Mutating a nanobody against a Clostridium nucleotidyltransferase family protein

The surface this nanobody covers lies near the N-terminus of its target, a nucleotidyltransferase family protein from Clostridium. There, a helix bearing acidic and hydrophobic side chains sits beside a short turn between two strands.

Target sequence: MLKREDIMEILEELNFPKEHYWVLAGASLVMHGVKNETRDIDLGCSKFLFESLIKNGYKPIVLKNSSRVIRVNEGLEIFEEWNVDNVELINNLPVGSLESIRKHKIKLGREKDLRDIELIDSFLQQK

Starting nanobody: EVQLVESGGGVVQPGGSLRLSCVASRIITRIRGTAWYRQTPGNQRDWLATIIGKKLISYADSVKGRFTVSRDNAKNTVYLQMNSLRPEDTALYYCRDIANGYWGQGTLVTVSS

Here is the predicted structure of the unmutated complex.
């Protein structure tokens, strides 16, 4: 399980250009303080960064909807153009805004996403 | 700029163990995300293991359960512990800095009776 410090350490060691990626899903909730830990890191990235990673030897996987992902390992996936409305800097790292993450989870509508929406809403009420 | 140095290679009998080290060898530079590879003559380098931070660790199927990657931040060093070595593990072993793609010079491991 990865805590905020683990996520920060991993992203800093990858050293991707910060204007070209953003933290998503469970890792974003940890960075925002909504959750304490997560199993893995999902990143969205620009087409530019995605192509750069391919040139540097990363192998893309084409998904059924024609979008692409790079699996760096079991705990780190990078999705080409999984866009969000807003990106915030948290601890100087680019993270999808809670509102953007919430909006995407509503569209997905899975039971785990509904639980995450509840956590987000509870967190926002305390602010 | 990061320059990596591997060490710990040698000759060992089948079933034996070795621990390889990868250290940044120039200016005060923190060791970062690191991958281990190996190469036999005439072949491309094969990926073996990756460690990014302290917790993000992965292994190739061919070495899973026998090799362990770890790091000691105080010593600025990443290790590859190799157990249950087989003759087919004979190769030149390299570490690579993931962020910038730098390679070490390699350290030779020979597994033979």
């Amino acid at each position: 399980m990865l805590k905020r410090e683990d996520i920060m350490e991993i992203l800093e060691e990858l050293n991707f250009p910060k204007e070209h990626y953003w933290v998503l899903a469970g890792a974003s909730l940890v960075m925002h303080g909504v959750k304490n830990e997560t199993r893995d890191i999902d990143l969205g990235c620009s087409k530019f960064l995605f192509e750069s990673l391919i040139k540097n030897g990363y192998k893309p996987i084409v998904l059924k909807n024609s979008s692409r992902v790079i699996r760096v390992n079991e705990g780190l996936e990078i999705f080409e153009e999984w866009n969000v409305d807003n990106v915030e800097l948290i601890n100087n790292l680019p993270v999808g805004s809670l509102e953007s993450i919430r909006k995407h989870k509503i569209k997905l509508g899975r039971e785990k996403d509904l639980r995450d929406i509840e956590l987000i809403d509870s967190f926002l009420q305390q602010k | 700029e990061v320059q990596l140095v591997e060490s710990g290679g040698g000759v060992v009998q089948p079933g034996g163990s070795l621990r390889l080290s990868c250290v940044a060898s120039r200016i005060i530079t923190r060791i970062r995300g690191t991958a281990w590879y190996r190469q036999t003559p005439g072949n491309q380098r094969d990926w073996l293991a990756t460690i990014i931070g302290k917790k993000l660790i992965s292994y190739a199927d061919s070495v899973k359960g026998r090799f362990t990657v770890s790091r000691d931040n105080a010593k600025n060093t990443v290790y590859l512990q190799m157990n249950s070595l087989r003759p087919e593990d004979t190769a030149l072993y390299y570490c690579r800095d993931i962020a910038n793609g730098y390679w070490g010079q390699g350290t030779l491991v020979t597994v033979s009776s």

Every structure and binding outcome here is a computational prediction, not a measurement. Numbering is sequential along each chain and follows no antibody scheme. Residues belong to the nanobody unless marked as the target's, and each mutant is compared with the parent sequence, the best design so far.

1. Problem: G33 in CDR1 and G53 in CDR2 both make backbone hydrogen bonds to target E13. What does G33->N/G53->A do? Solution: The mutant ranks lower. Both bonds persist, A53 rests against target E9 and I10, and target N73 gains hydrogen bonds, but K54 loses its backbone bond to target E9. The added side chains may shift the loops.

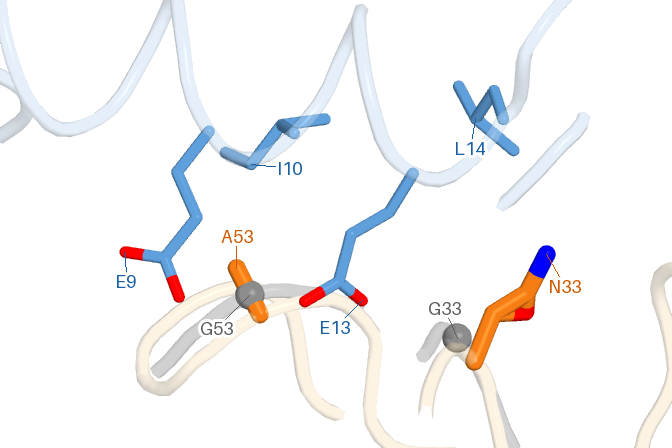
G33->N/G53->A with target E9, I10, E13 and L14; old side chains are gray, new ones orange and target residues blue. These views use one predicted model apiece and draw its polar contacts as dashes; only those that persist from model to model count as bonds in the text.

2. Problem: G53 bonds to target E13, while A99 in CDR3 grazes target E13, L14 and N15. How does G53->S/A99->V fare? Solution: It scores far below the parent sequence. No reliable binding geometry emerges, so crowding at position 53 is only a guess.

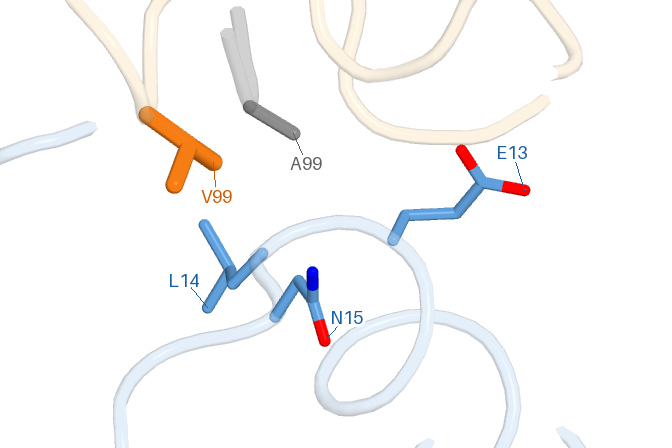
A99->V with target E13, L14 and N15.

3. Problem: R32 in CDR1 lies against target E13, and I57 in CDR2 just reaches target N73. What follows from R32->K/I57->K? Solution: Predicted binding is improved, and this becomes the parent sequence. K32 keeps the old contact, K57 skims target N73 and E74, and framework R71 gains a salt bridge to target E9. Extra positive charge plausibly suits this acidic surface.

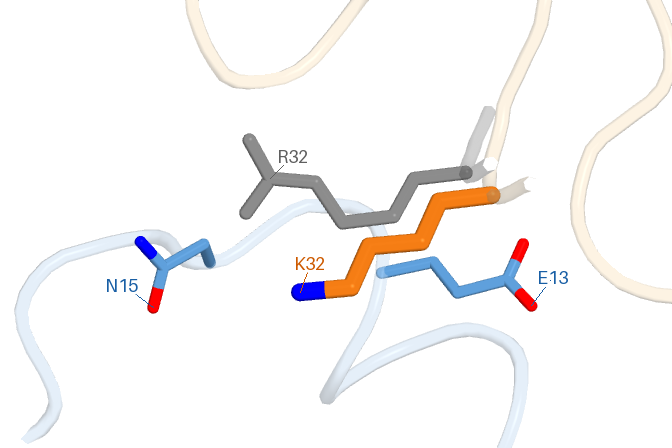
R32->K with target E13 and N15.

4. Problem: K32 now rests on target E13. Does reverting it alone, K32->R, matter? Solution: Predicted binding is essentially unchanged, and K32 stays. R32 only brushes target E12 and E13. Since either basic residue serves, the previous gain probably comes from I57->K.

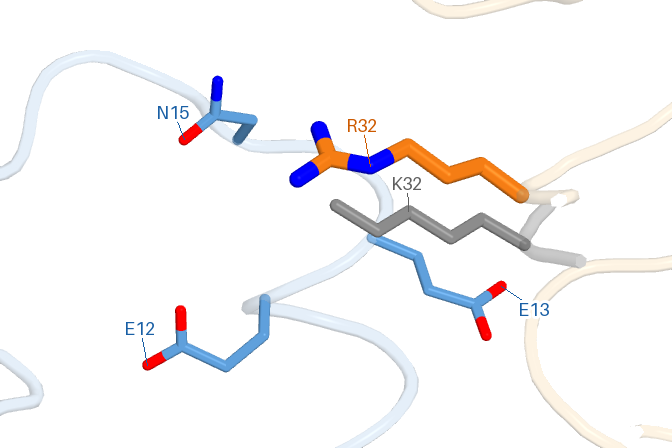
K32->R with target E12, E13 and N15.

5. Problem: K32 contacts target E13, and I98 in CDR3 lightly touches target Y58. Where does K32->R/I98->L rank? Solution: It ranks lower. R32 meets target E13 and L98 grazes target L14 and Y58, while R71 loses its salt bridge to target E9. Because K32->R alone is neutral, suspicion falls on the leucine.

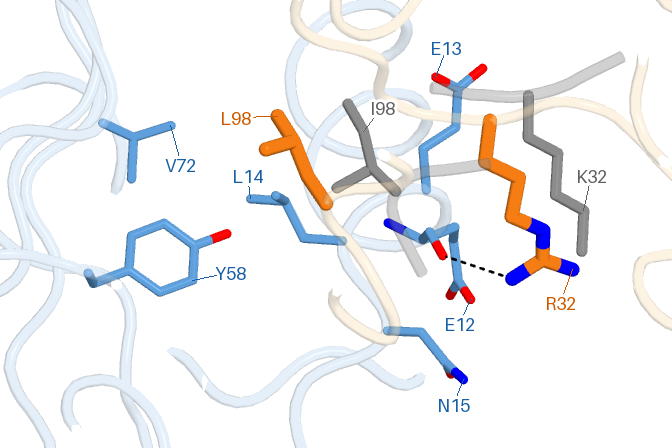
K32->R/I98->L with target residues including E13, L14 and Y58.

6. Problem: In CDR2, K55 forms a salt bridge with target D6, bonds to the backbone of target M1 and leans on target L2; S58 skims target N73 and E74. What about K55->Y/S58->K? Solution: Predicted binding is sharply reduced. The nanobody cannot be placed with confidence. Losing the charge that pairs with target D6 is a likely cause, though the mutations are not tested separately.

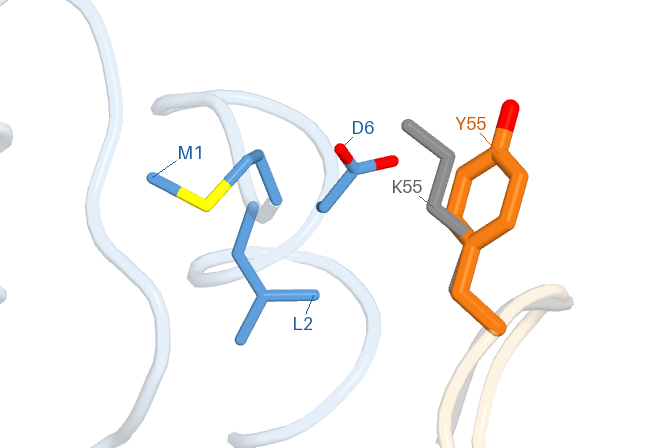
K55->Y laid onto the parent's pose, with target M1, L2 and D6.

7. Problem: In CDR2, I52 contacts target I10, L14 and N73, and L56 nestles among target I10, N73, G75 and L76. How does I52->V/L56->W compare? Solution: It ranks far lower. W56 additionally reaches target I41, but V52 no longer meets target N73, and K55 loses target M1 and L2. The large ring may displace its neighbor, so reaching further need not mean fitting better.

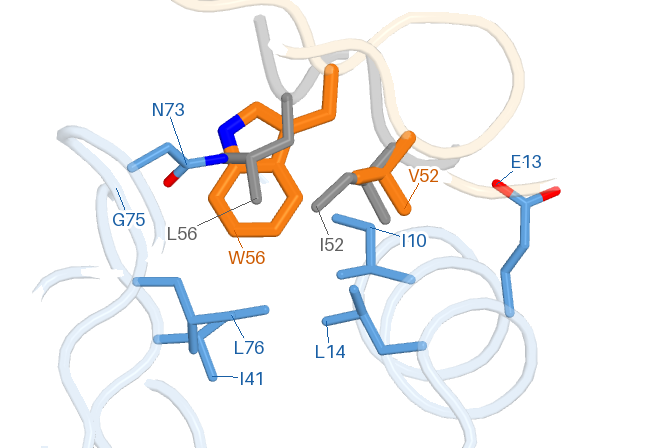
I52->V/L56->W with target residues including I10, L14, I41 and N73.

8. Problem: T50 in CDR2 scarcely meets target N73, and L56 sits between target I10 and the turn. What does T50->V/L56->F bring? Solution: The pair is computed to be strongly unfavorable. There is no dependable pose to inspect, but another setback with a ring at position 56 suggests limited room.

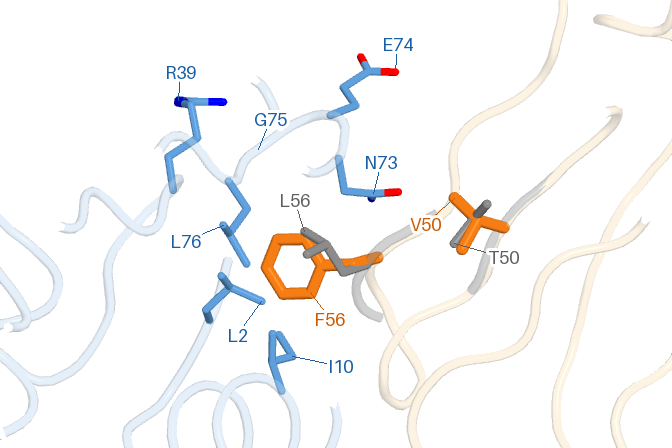
T50->V/L56->F laid onto the parent's pose, with target residues including I10, N73, G75 and L76.

9. Problem: I98 makes only glancing contact with target Y58. What does I98->L do by itself? Solution: The mutant scores below the parent sequence. L98 has no consistent target contact, which suggests that leucine finds nothing to hold in this setting.

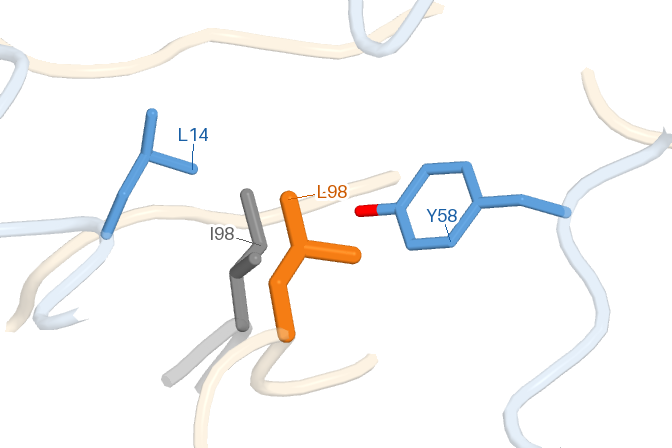
I98->L with target L14 and Y58.

10. Problem: K32 lies against target E13, to which the G53 backbone also bonds. How is K32->V/G53->L received? Solution: It is predicted to destabilize the complex greatly. No trustworthy arrangement results. Leucine may be too bulky so near the helix, and removing the charge at position 32 could add to the cost.

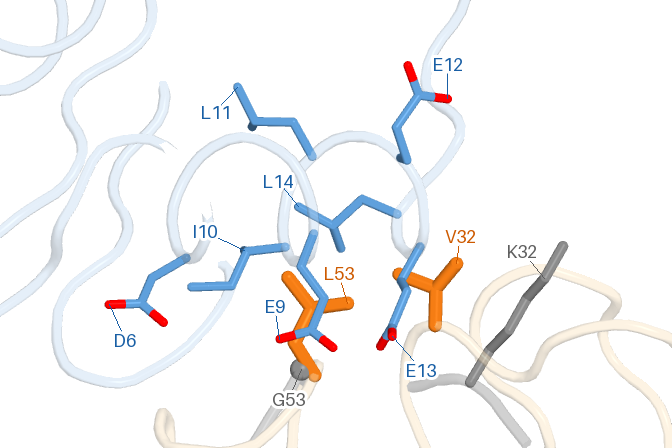
K32->V/G53->L laid onto the parent's pose, with target residues including E9, I10 and E13.

11. Problem: I31 in CDR1 has no lasting target contact, and I98 brushes target Y58. What happens with I31->P/I98->V? Solution: Predicted binding is reduced. V98 still brushes target Y58, and P31 just reaches target E13, but K32 loses its packing there. Proline may reshape CDR1, although valine could also be responsible.

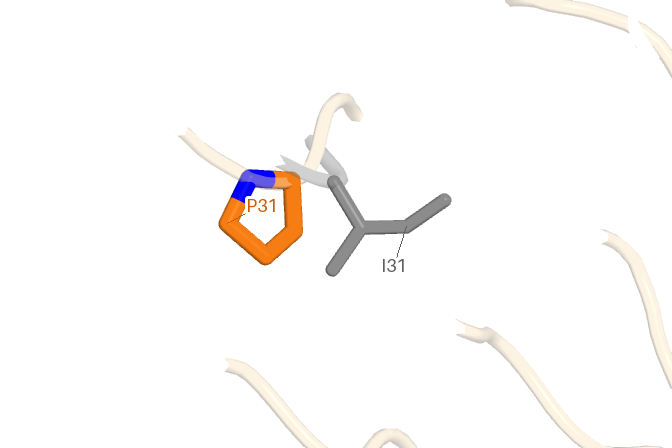
I31->P, with no target residue close enough to draw.

12. Problem: K32 touches target E13, and L56 packs against target I10, N73, G75 and L76. Where does K32->H/L56->I land? Solution: It scores far below the parent sequence. Without a credible pose, contacts cannot explain why. Isoleucine's branching may fit poorly, or the mostly neutral histidine may be a weak substitute for lysine.

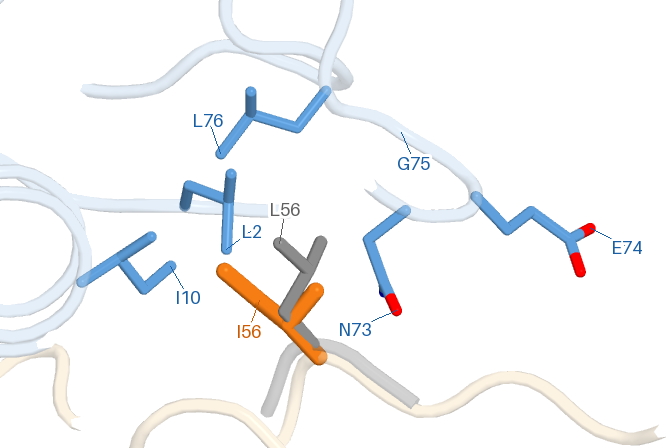
L56->I laid onto the parent's pose, with target residues including I10, N73, G75 and L76.

13. Problem: T50 grazes target N73, and N100 in CDR3 has no regular partner on the target. What comes of T50->N/N100->Y? Solution: The mutant ranks higher and becomes the parent sequence. N50 hydrogen-bonds to target N73 and the backbone of target V72, Y100 to target N15, and S58 to the backbone of target E74. The longer polar side chains seem to bridge gaps, though neither mutation can be credited alone.

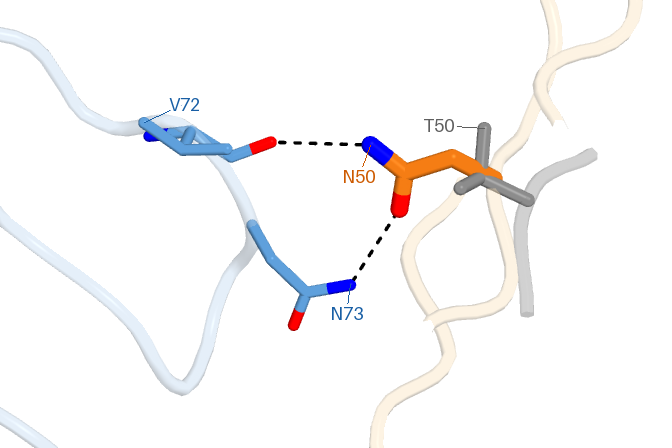
T50->N with target V72 and N73.

14. Problem: G33 bonds through its backbone to target E13, and K57 lightly touches target N73. What is the effect of G33->K/K57->N? Solution: Predicted binding is greatly reduced. The placement of the nanobody is uncertain. Lysine may crowd position 33, and the apparently useful charge at position 57 is gone.

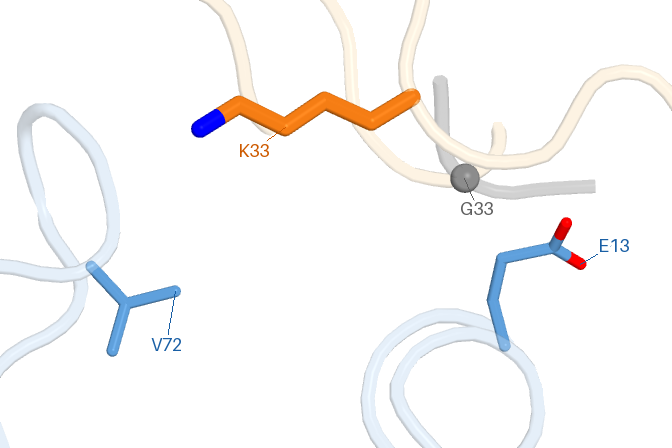
G33->K with target E13 and V72.

15. Problem: In the current parent sequence, I98 skims target L14 and Y58. How does I98->L fare here? Solution: It is computed to be favorable and is carried forward. L98 packs against target L14, although Y100 loses its bond to target N15. The same mutation is unfavorable in mutant 9, so T50->N/N100->Y presumably positions CDR3 where leucine can reach a hydrophobic partner.

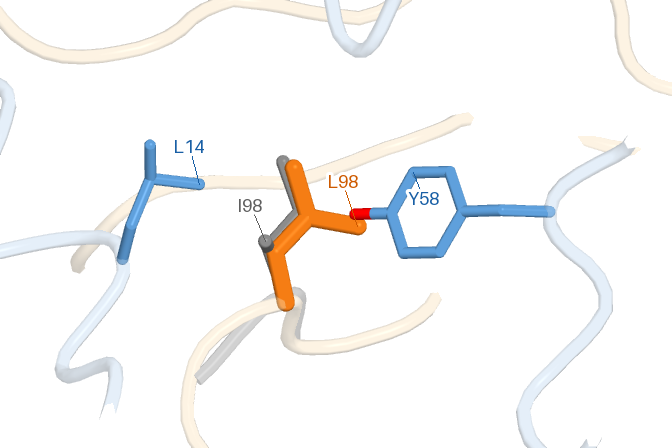
I98->L beside target L14 and Y58.

16. Problem: I52 lies on target I10, L14 and N73, and G53 bonds to target E13. What does I52->W/G53->H yield? Solution: This mutant ranks far lower. No convincing complex is modelled, perhaps because two rings cannot fit where CDR2 hugs the helix.

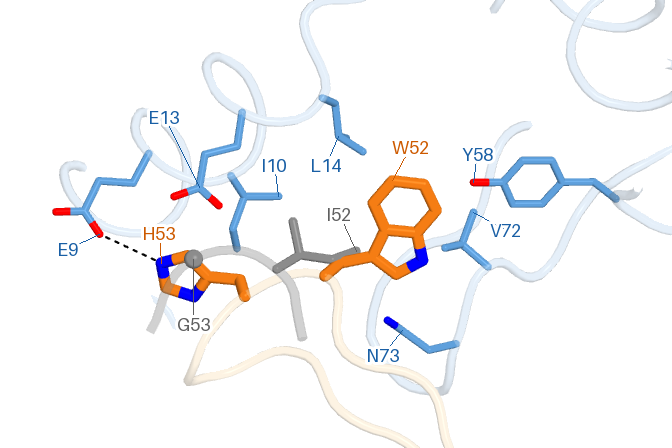
I52->W/G53->H with target residues including I10, E13, L14 and N73.

17. Problem: G53 bonds to target E13, and R96 in CDR3 to the backbone of target N56. How does G53->D/R96->K compare? Solution: It is predicted to destabilize the complex severely. Both bonds survive, but D53 presses against target E9 and I10, bringing its negative charge near target D6, E9 and E13. K54 and K55 lose their hydrogen bonds to target E9 and M1. Repulsion is the likeliest explanation, though K96 may contribute.

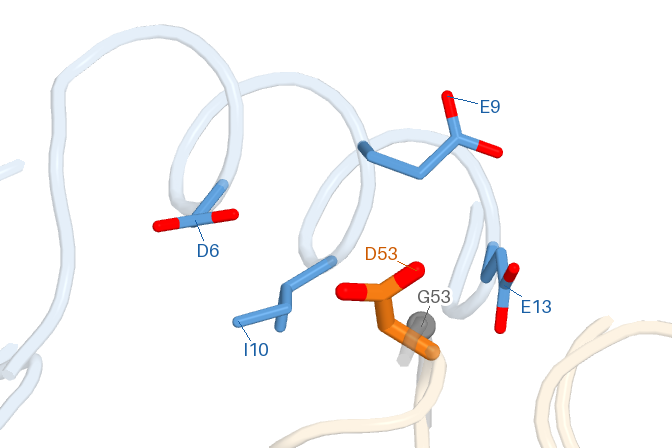
G53->D with target D6, E9, I10 and E13.

The best design is mutant 15, which carries R32->K/T50->N/I57->K/I98->L/N100->Y. It ranks far higher than the start, and its interface is predicted with confidence.

Final nanobody: EVQLVESGGGVVQPGGSLRLSCVASRIITRIKGTAWYRQTPGNQRDWLANIIGKKLKSYADSVKGRFTVSRDNAKNTVYLQMNSLRPEDTALYYCRDLAYGYWGQGTLVTVSS

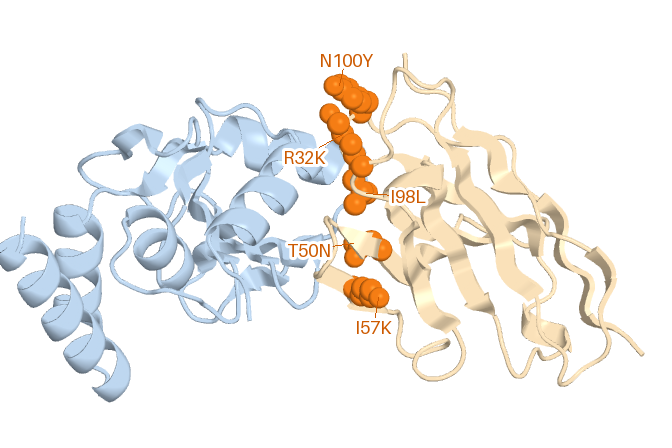
The final complex, with the target pale blue, the nanobody pale orange and side chains that differ from the start as orange spheres.

What, then, does this target want? The predictions favor positive charge facing its acidic residues: K32 with target E12, K54 with target E9, K55 with target D6, and framework R71 and K64 with target E13 and E74, respectively. Lysine also appears helpful at position 57, despite little direct contact.

CDR2 carries most of the modelled interface. The favored design has medium-sized aliphatic residues, I52 and L56, over target I10 and its neighbors, and glycines at 33 and 53 whose backbones bond to target E13. Polar N50 and S58 bond along target V72 to E74. In CDR3, R96 bonds to the backbone of target N56, while L98 against target L14 is favored only once N50 and Y100 are present.

The predictions argue against side chains at 33 or 53, especially an acidic one at 53, against rings at 52 or 56, and against replacing K55 or L56. Each of these warnings comes from paired mutations, so blame for any single position remains an inference.